# Changes to a nanobody against FeoA

The target was FeoA from Methanobacteriaceae: MTTVNDLKPGETGIVKRHKVKGSLGKHLKEMGLVNGTPIKLERVAPLGYPVEIRIQGFSLALRKEEAESIELE

The starting nanobody, numbered sequentially rather than by an antibody scheme: EVQLVESGGGLVQPGGSLTLSCAASGSISSIYTMAWYRQAPGKKRELVAGIDDDGDTKYMDSVKGRFTISRDNAKNSVYLQMNSLRAEDTAVYYCAADIFITDYEVREYWGQGTLVTVSS

The two are predicted to dock like this:
């Protein structure tokens, strides 16, 4: 299973599914995150998290468990 | 607006000790990672030590066993206890933090730096 955790900075993945919960999960749905949406990893913090992603023209920060919850094709 | 302010730098003899402090102030939702970096003249800035919100730490190899990072979440502060200081530890030390400004937006903040000079 490939997730956002498997991306390196500058790489793009294609979202297969996600199970992100809480306000971030709700925000992702409002932004139109669906299967086939490109997601780019922009930056990784010094200890590996949070990671910053680019999706649909927006930047978001993902905590460890959130990044693990986004499966890529 | 968030500010990071370092303190505790100075001149110390080899083998000596210093404690660096960094306090974050302003509109802070939560602080995920706090870290100390250093930069000596003519060299790249390098991560010295980091600590996340779970208390997990990371150190560069050359400082393991000599430096200890800690944080006080109630004061939004991070500390670097530096023992057994060597001349090669001479640098400007910078505090950095990854701070969530909303539930899903993080920004990286940097202090202005504090100079540590290790010299006889």
């Amino acid at each position: 299973m490939t997730t956002v955790n498997d991306l390196k900075p500058g790489e793009t993945g294609i979202v297969k599914r996600h199970k992100v919960k809480g306000s971030l999960g709700k925000h992702l749905k409002e932004m139109g995150l669906v299967n086939g949406t490109p997601i780019k990893l922009e930056r990784v913090a010094p200890l590996g998290y949070p990671v910053e992603i680019r999706i649909q023209g927006f930047s978001l920060a993902l905590r460890k468990e959130e990044a693990e919850s986004i499966e890529l094709e | 607006e968030v500010q990071l302010v370092e303190s505790g730098g100075g001149l110390v003899q080899p083998g000596g000790s210093l404690t660096l402090s960094c306090a974050a102030s302003g509109s802070i939702s939560s602080i995920y990672t706090m870290a100390w970096y250093r930069q000596a003249p003519g060299k790249k800035r390098e991560l010295v030590a980091g600590i996340d919100d779970d208390g997990d730490t990371k150190y560069m190899d050359s400082v393991k066993g000599r430096f200890t990072i800690s944080r006080d979440n109630a004061k939004n502060s991070v500390y670097l206890q530096m023992n057994s200081l060597r001349a090669e530890d001479t640098a400007v030390y910078y505090c950095a933090a990854d701070i969530f400004i909303t539930d899903y937006e993080v920004r990286e903040y940097w202090g202005q730096g504090t100079l540590v000079t290790v010299s006889s």

Nothing here was measured; every structure and every effect on binding is a computed prediction.

## T33V

T33V: probably a better binder, according to the prediction. In CDR1, the threonine had rested on target P46 and hydrogen-bonded to the backbone of Y49. Valine, similar in shape but apolar, lay against target L47 and Y49, and may have suited this hydrophobic loop better.

Around it, binder Y32 gained a hydrogen bond to the backbone of target K64, binder Y37 reached P46, and binder D52 traded its contact with target L47 for a hydrogen bond to Y49. Binder D98 lost its salt bridge to R43, and binder V106 its contact with E52. The change was kept.

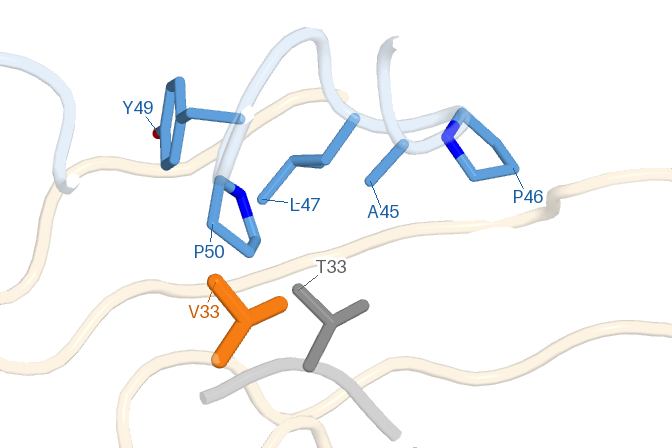
T33V beside target P46, L47 and Y49, with the old side chain gray, the new one orange and target residues blue. These views use one predicted model apiece and draw its polar contacts as dashes; the text follows the consensus of the predictions, so the two can differ.

## Y104L

What Y104L did, basically, was sharply reduce predicted binding. This CDR3 tyrosine had covered target L24 and H27 on a helix and L60 on a strand, while its backbone paired with that of A61. The mutant could not be placed reliably, so its contacts were unknown.

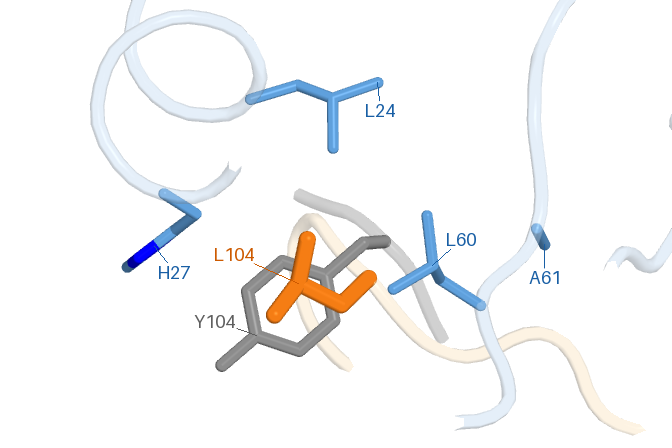
Y104L with target L24, H27, L60 and A61.

## D98E

For D98E, the prediction was essentially no change from the best design so far. The longer CDR3 side chain stayed against target P50 and formed a salt bridge with R43. The cost of desolvating and ordering it may have offset that gain, and the aspartate stayed.

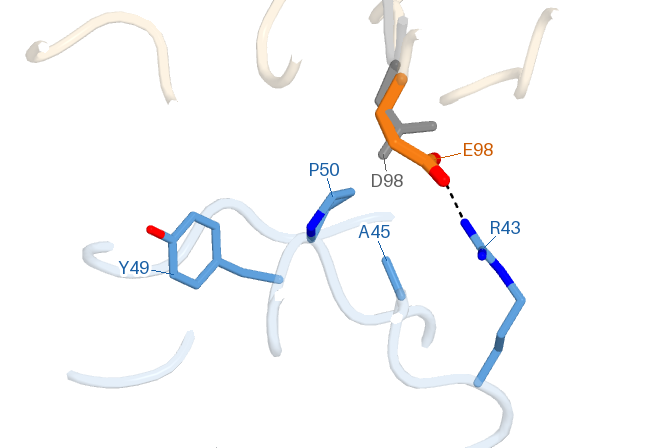
D98E with target R43 and P50.

## K58Y

K58Y was predicted to weaken binding greatly. Both side chains at this CDR2 position leaned on target L47, but in the mutant the binder's own L47, in the framework, lost touch with target P46. Perhaps a rigid ring fitted this loop less well than a flexible, positive lysine, though the contacts hardly explained so large a drop.

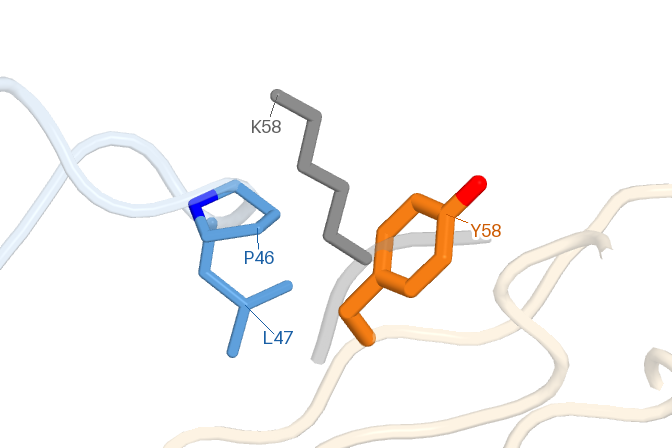
K58Y beside target P46 and L47.

## D103Q

The D103Q mutant, set against the best design so far, was a weaker binder in the model. Glutamine preserved this CDR3 residue's hydrogen bond to target S23 and added a contact with L24, but its backbone no longer bonded to R63. A short, negative side chain may have been better suited to the neighbourhood of that arginine.

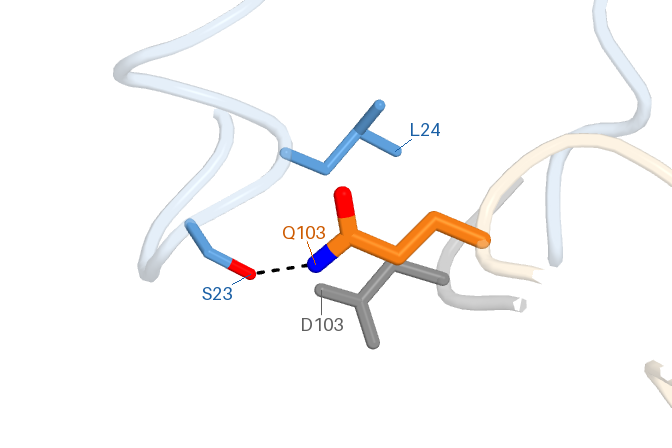
D103Q with target S23 and L24.

## F100Q

F100Q: expected to be a much worse binder. The CDR3 phenylalanine had sat against target P50, A61 and R63, and with glutamine no dependable arrangement of the complex emerged. A polar amide was presumably a poor substitute for that flat hydrophobic face.

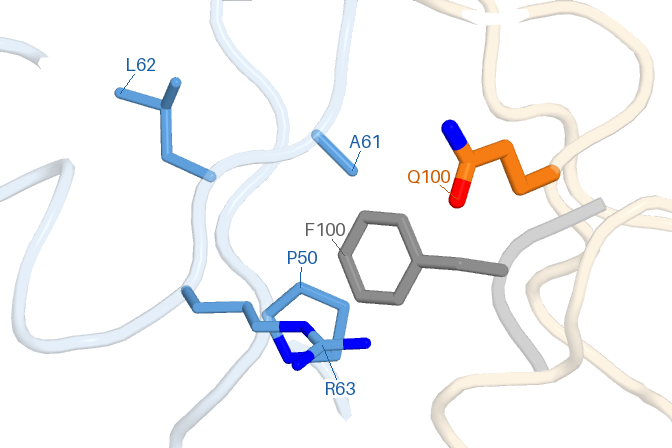
F100Q with target P50, A61 and R63.

## Y104I

What Y104I did was cut modelled binding steeply. As with leucine, replacing the ring that lay over target L24, H27 and L60 left the binder's position uncertain. Hydrophobicity alone seemed insufficient here, at least in this design, which still carried only T33V.

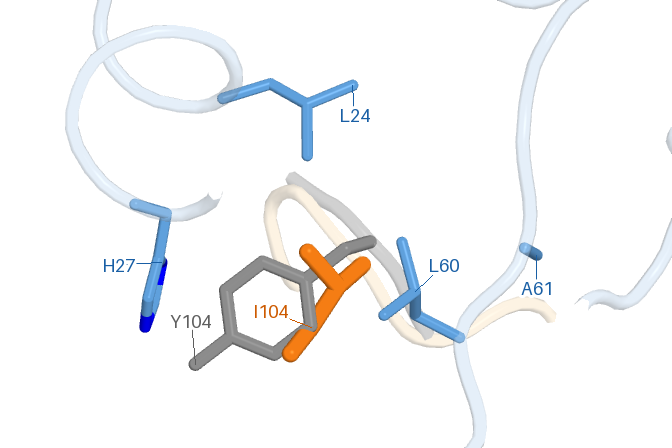
Y104I with target L24, H27, L60 and A61.

## D54K

D54K came out as a predicted improvement on the best design so far. The CDR2 aspartate had been close to E65 on a target helix, putting two negative charges together. Lysine made a salt bridge with that glutamate, and turning repulsion into attraction was the likely reason for the gain. It was carried forward with T33V.

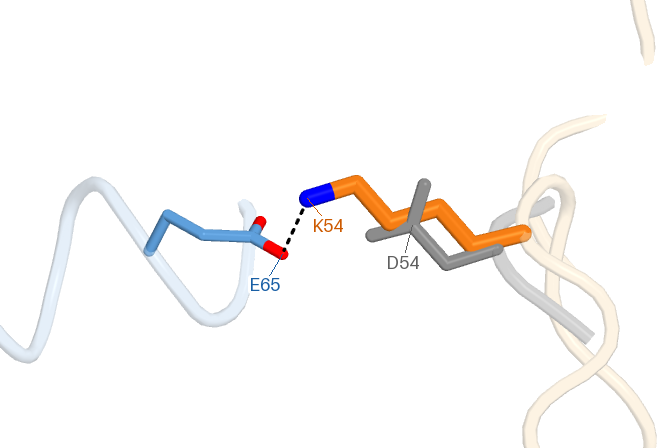
D54K beside target E65.

## Y104L in the K54 background

Y104L weakened predicted binding here too, though less severely. This time leucine could be placed: it retained the contacts with target L24, H27 and L60 and the backbone bond to A61, and also reached L28, while binder D103 picked up L24. The added contacts gave no explanation for the loss, and the tyrosine stayed.

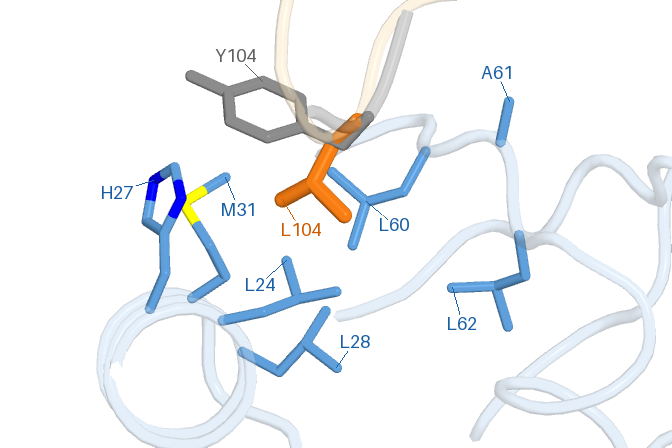
Y104L among target L24, H27, L28, L60 and A61.

## F100W

Compared with the best design so far, the F100W mutant was computed to be a far weaker binder. Tryptophan met the same target residues, P50, A61 and R63, but the neighbouring contacts shifted. Binder Y32 left R63 and moved its hydrogen bond from the backbone of K64 to that of Y49, binder V33 exchanged Y49 for P46, and binder D52 regained target L47. The larger ring seemed to fit only at CDR1's expense.

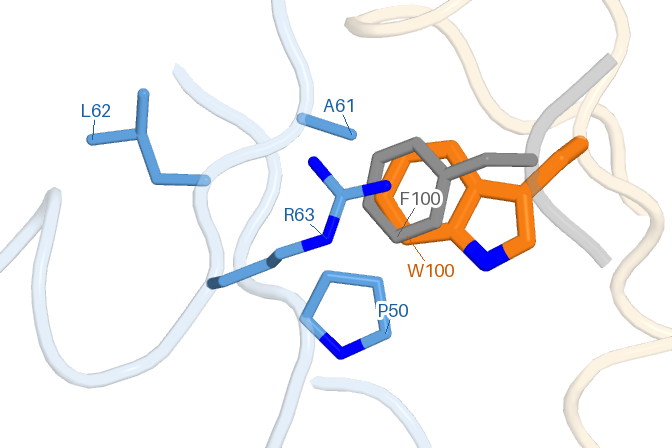
F100W with target P50, A61 and R63.

## D98E+Y104V

D98E+Y104V: probably a better binder, as modelled. Binder E98 added a salt bridge to target R43 while staying on P50. Valine gave up target L24 but held H27, L60 and the backbone bond to A61, and binder D103 now touched L24 and hydrogen-bonded to H27.

D98E had been neutral in an earlier background and Y104V was never tried alone, so neither could take the credit. Both were carried forward.

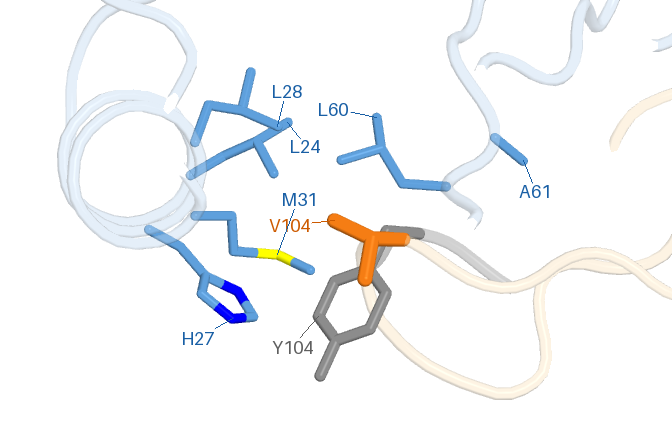
Y104V with target L24, H27, L60 and A61.

## V106Y

What V106Y did, in short, was reduce predicted binding. Like the valine, this CDR3 tyrosine touched target P50, E52 and A61, and it added a hydrogen bond to E52; binder K54 also settled against E65. However, binder E98 lost its bridge to R43, and binder L47 and K58 lost their contact and hydrogen bond, respectively, with target P46. The extra bulk apparently cost more than the new bond supplied.

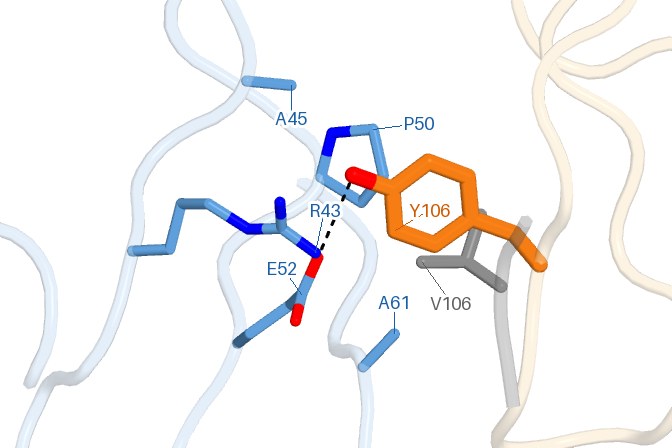
V106Y with target R43, P50, E52 and A61.

## K58E+D103S

For K58E+D103S, the prediction was a large step back from the best design so far. Binder E58 still touched target L47 but lacked the lysine's hydrogen bond to the P46 backbone, which a carboxylate cannot donate. Binder S103 kept only the backbone bond to R63, losing target L24 and H27, and binder V104 also came off H27. Either change, or both, could have been responsible.

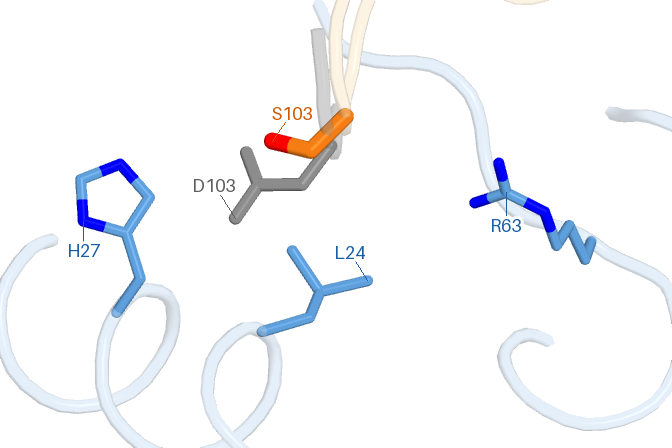
D103S with target L24, H27 and R63.

## I51P

I51P severely weakened computed binding and left no trustworthy model of the complex. The CDR2 isoleucine had only grazed target L47, so the cause probably lay within the nanobody. Proline restricts the backbone and removes an amide hydrogen, which could have distorted the support for binder D52 and K54.

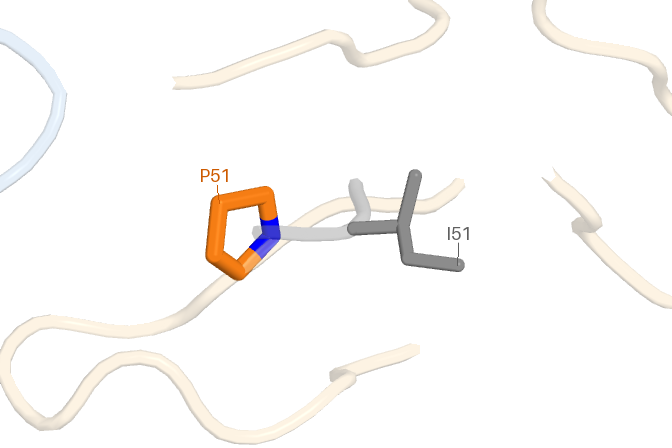
I51P, with the old binder laid onto the new pose.

## F100Y

The F100Y mutant, set against the best design so far, was a much weaker binder by prediction. One hydroxyl on the ring that had met target P50, A61 and R63 was enough to make the placement unreliable. Together with glutamine and tryptophan, this suggested a snug site that tolerated neither added polarity nor added bulk.

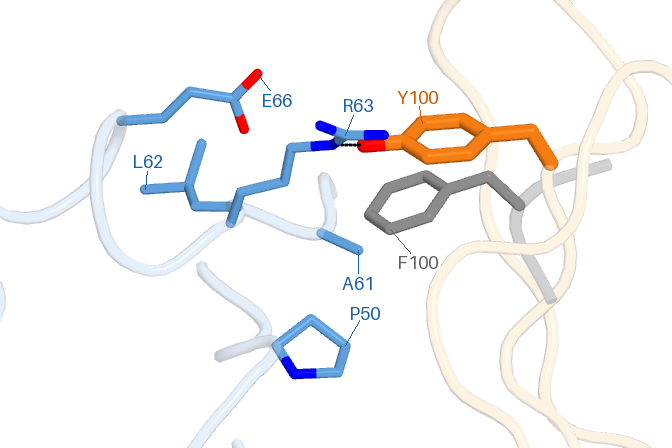
F100Y with target P50, A61, R63 and E66.

## D103F

D103F: likely a worse binder, going by the prediction. Phenylalanine maintained the contact with target L24 and the backbone bond to R63, but the hydrogen bond to H27 disappeared, as did binder V104's contact with that histidine. Again the small carboxylate seemed the better match.

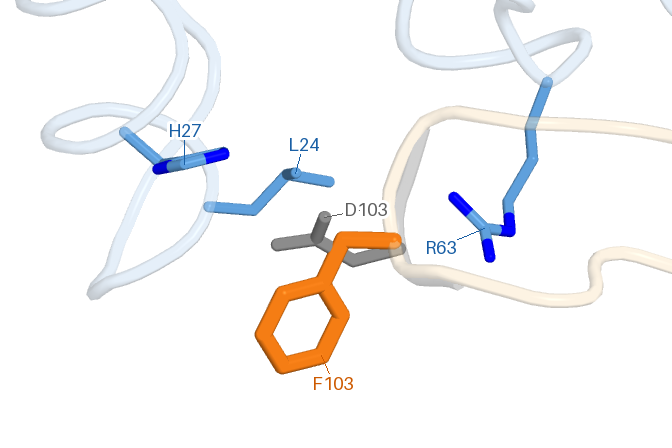
D103F with target L24, H27 and R63.

## Y32F+D56W

What Y32F+D56W did was lower predicted binding drastically, with no clear position for the binder. Binder Y32 had lain against target Y49, P50 and R63 and bonded to the K64 backbone, whereas D56 in CDR2 had only brushed Y49 and K64. Removing the hydroxyl may have broken that bond, or tryptophan may have crowded the interface; the two effects could not be separated.

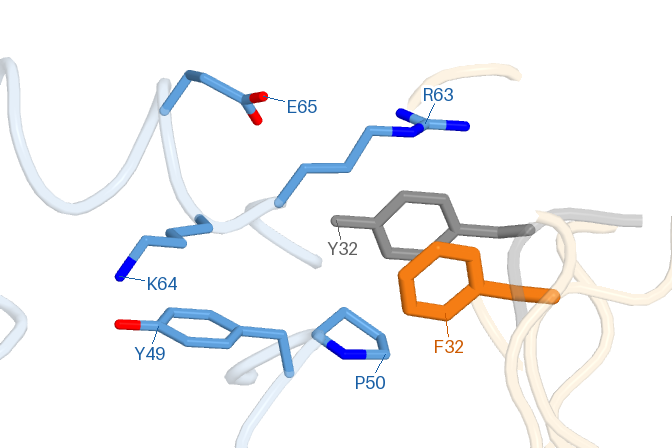
Y32F with target Y49, P50, R63 and K64.

## The resulting design and what FeoA favored

The best design overall was T33V+D54K+D98E+Y104V: EVQLVESGGGLVQPGGSLTLSCAASGSISSIYVMAWYRQAPGKKRELVAGIDDKGDTKYMDSVKGRFTISRDNAKNSVYLQMNSLRAEDTAVYYCAAEIFITDVEVREYWGQGTLVTVSS

It was predicted to bind far better than the starting nanobody, with moderate confidence in the modelled interface.

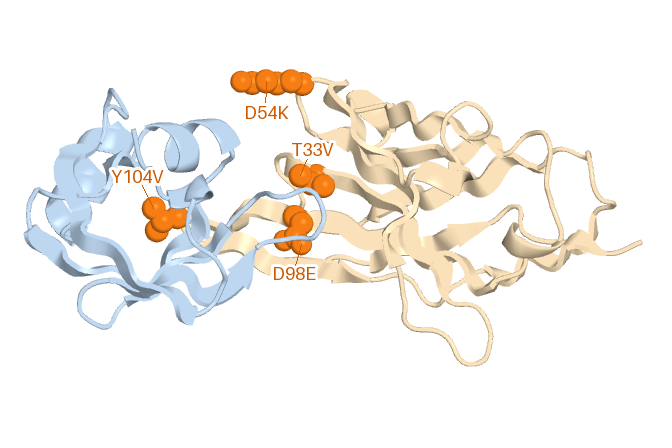
The final complex, with the target pale blue, the binder pale orange and the changed side chains as orange spheres.

In CDR3, the predictions favored phenylalanine at binder position 100 against target P50, A61 and R63, aspartate at 103 by L24 and H27, and a compact valine at 106. Position 104 paired its backbone with target A61; valine was favored there in combination with E98, which joined binder E108 in bridging to target R43.

Around the target's P46–P50 loop, they favored a small hydrophobic side chain at binder position 33, lysine at 58 and, less certainly, tyrosine at 32. Opposite target E65, they preferred a positive charge at 54.

They argued against larger or more polar residues at 100, leucine or isoleucine at 104, giving up the carboxylate at 103, tyrosine at 58 or 106, and proline at 51. Extra contacts alone were a poor guide to predicted binding, particularly when neighbouring residues lost theirs.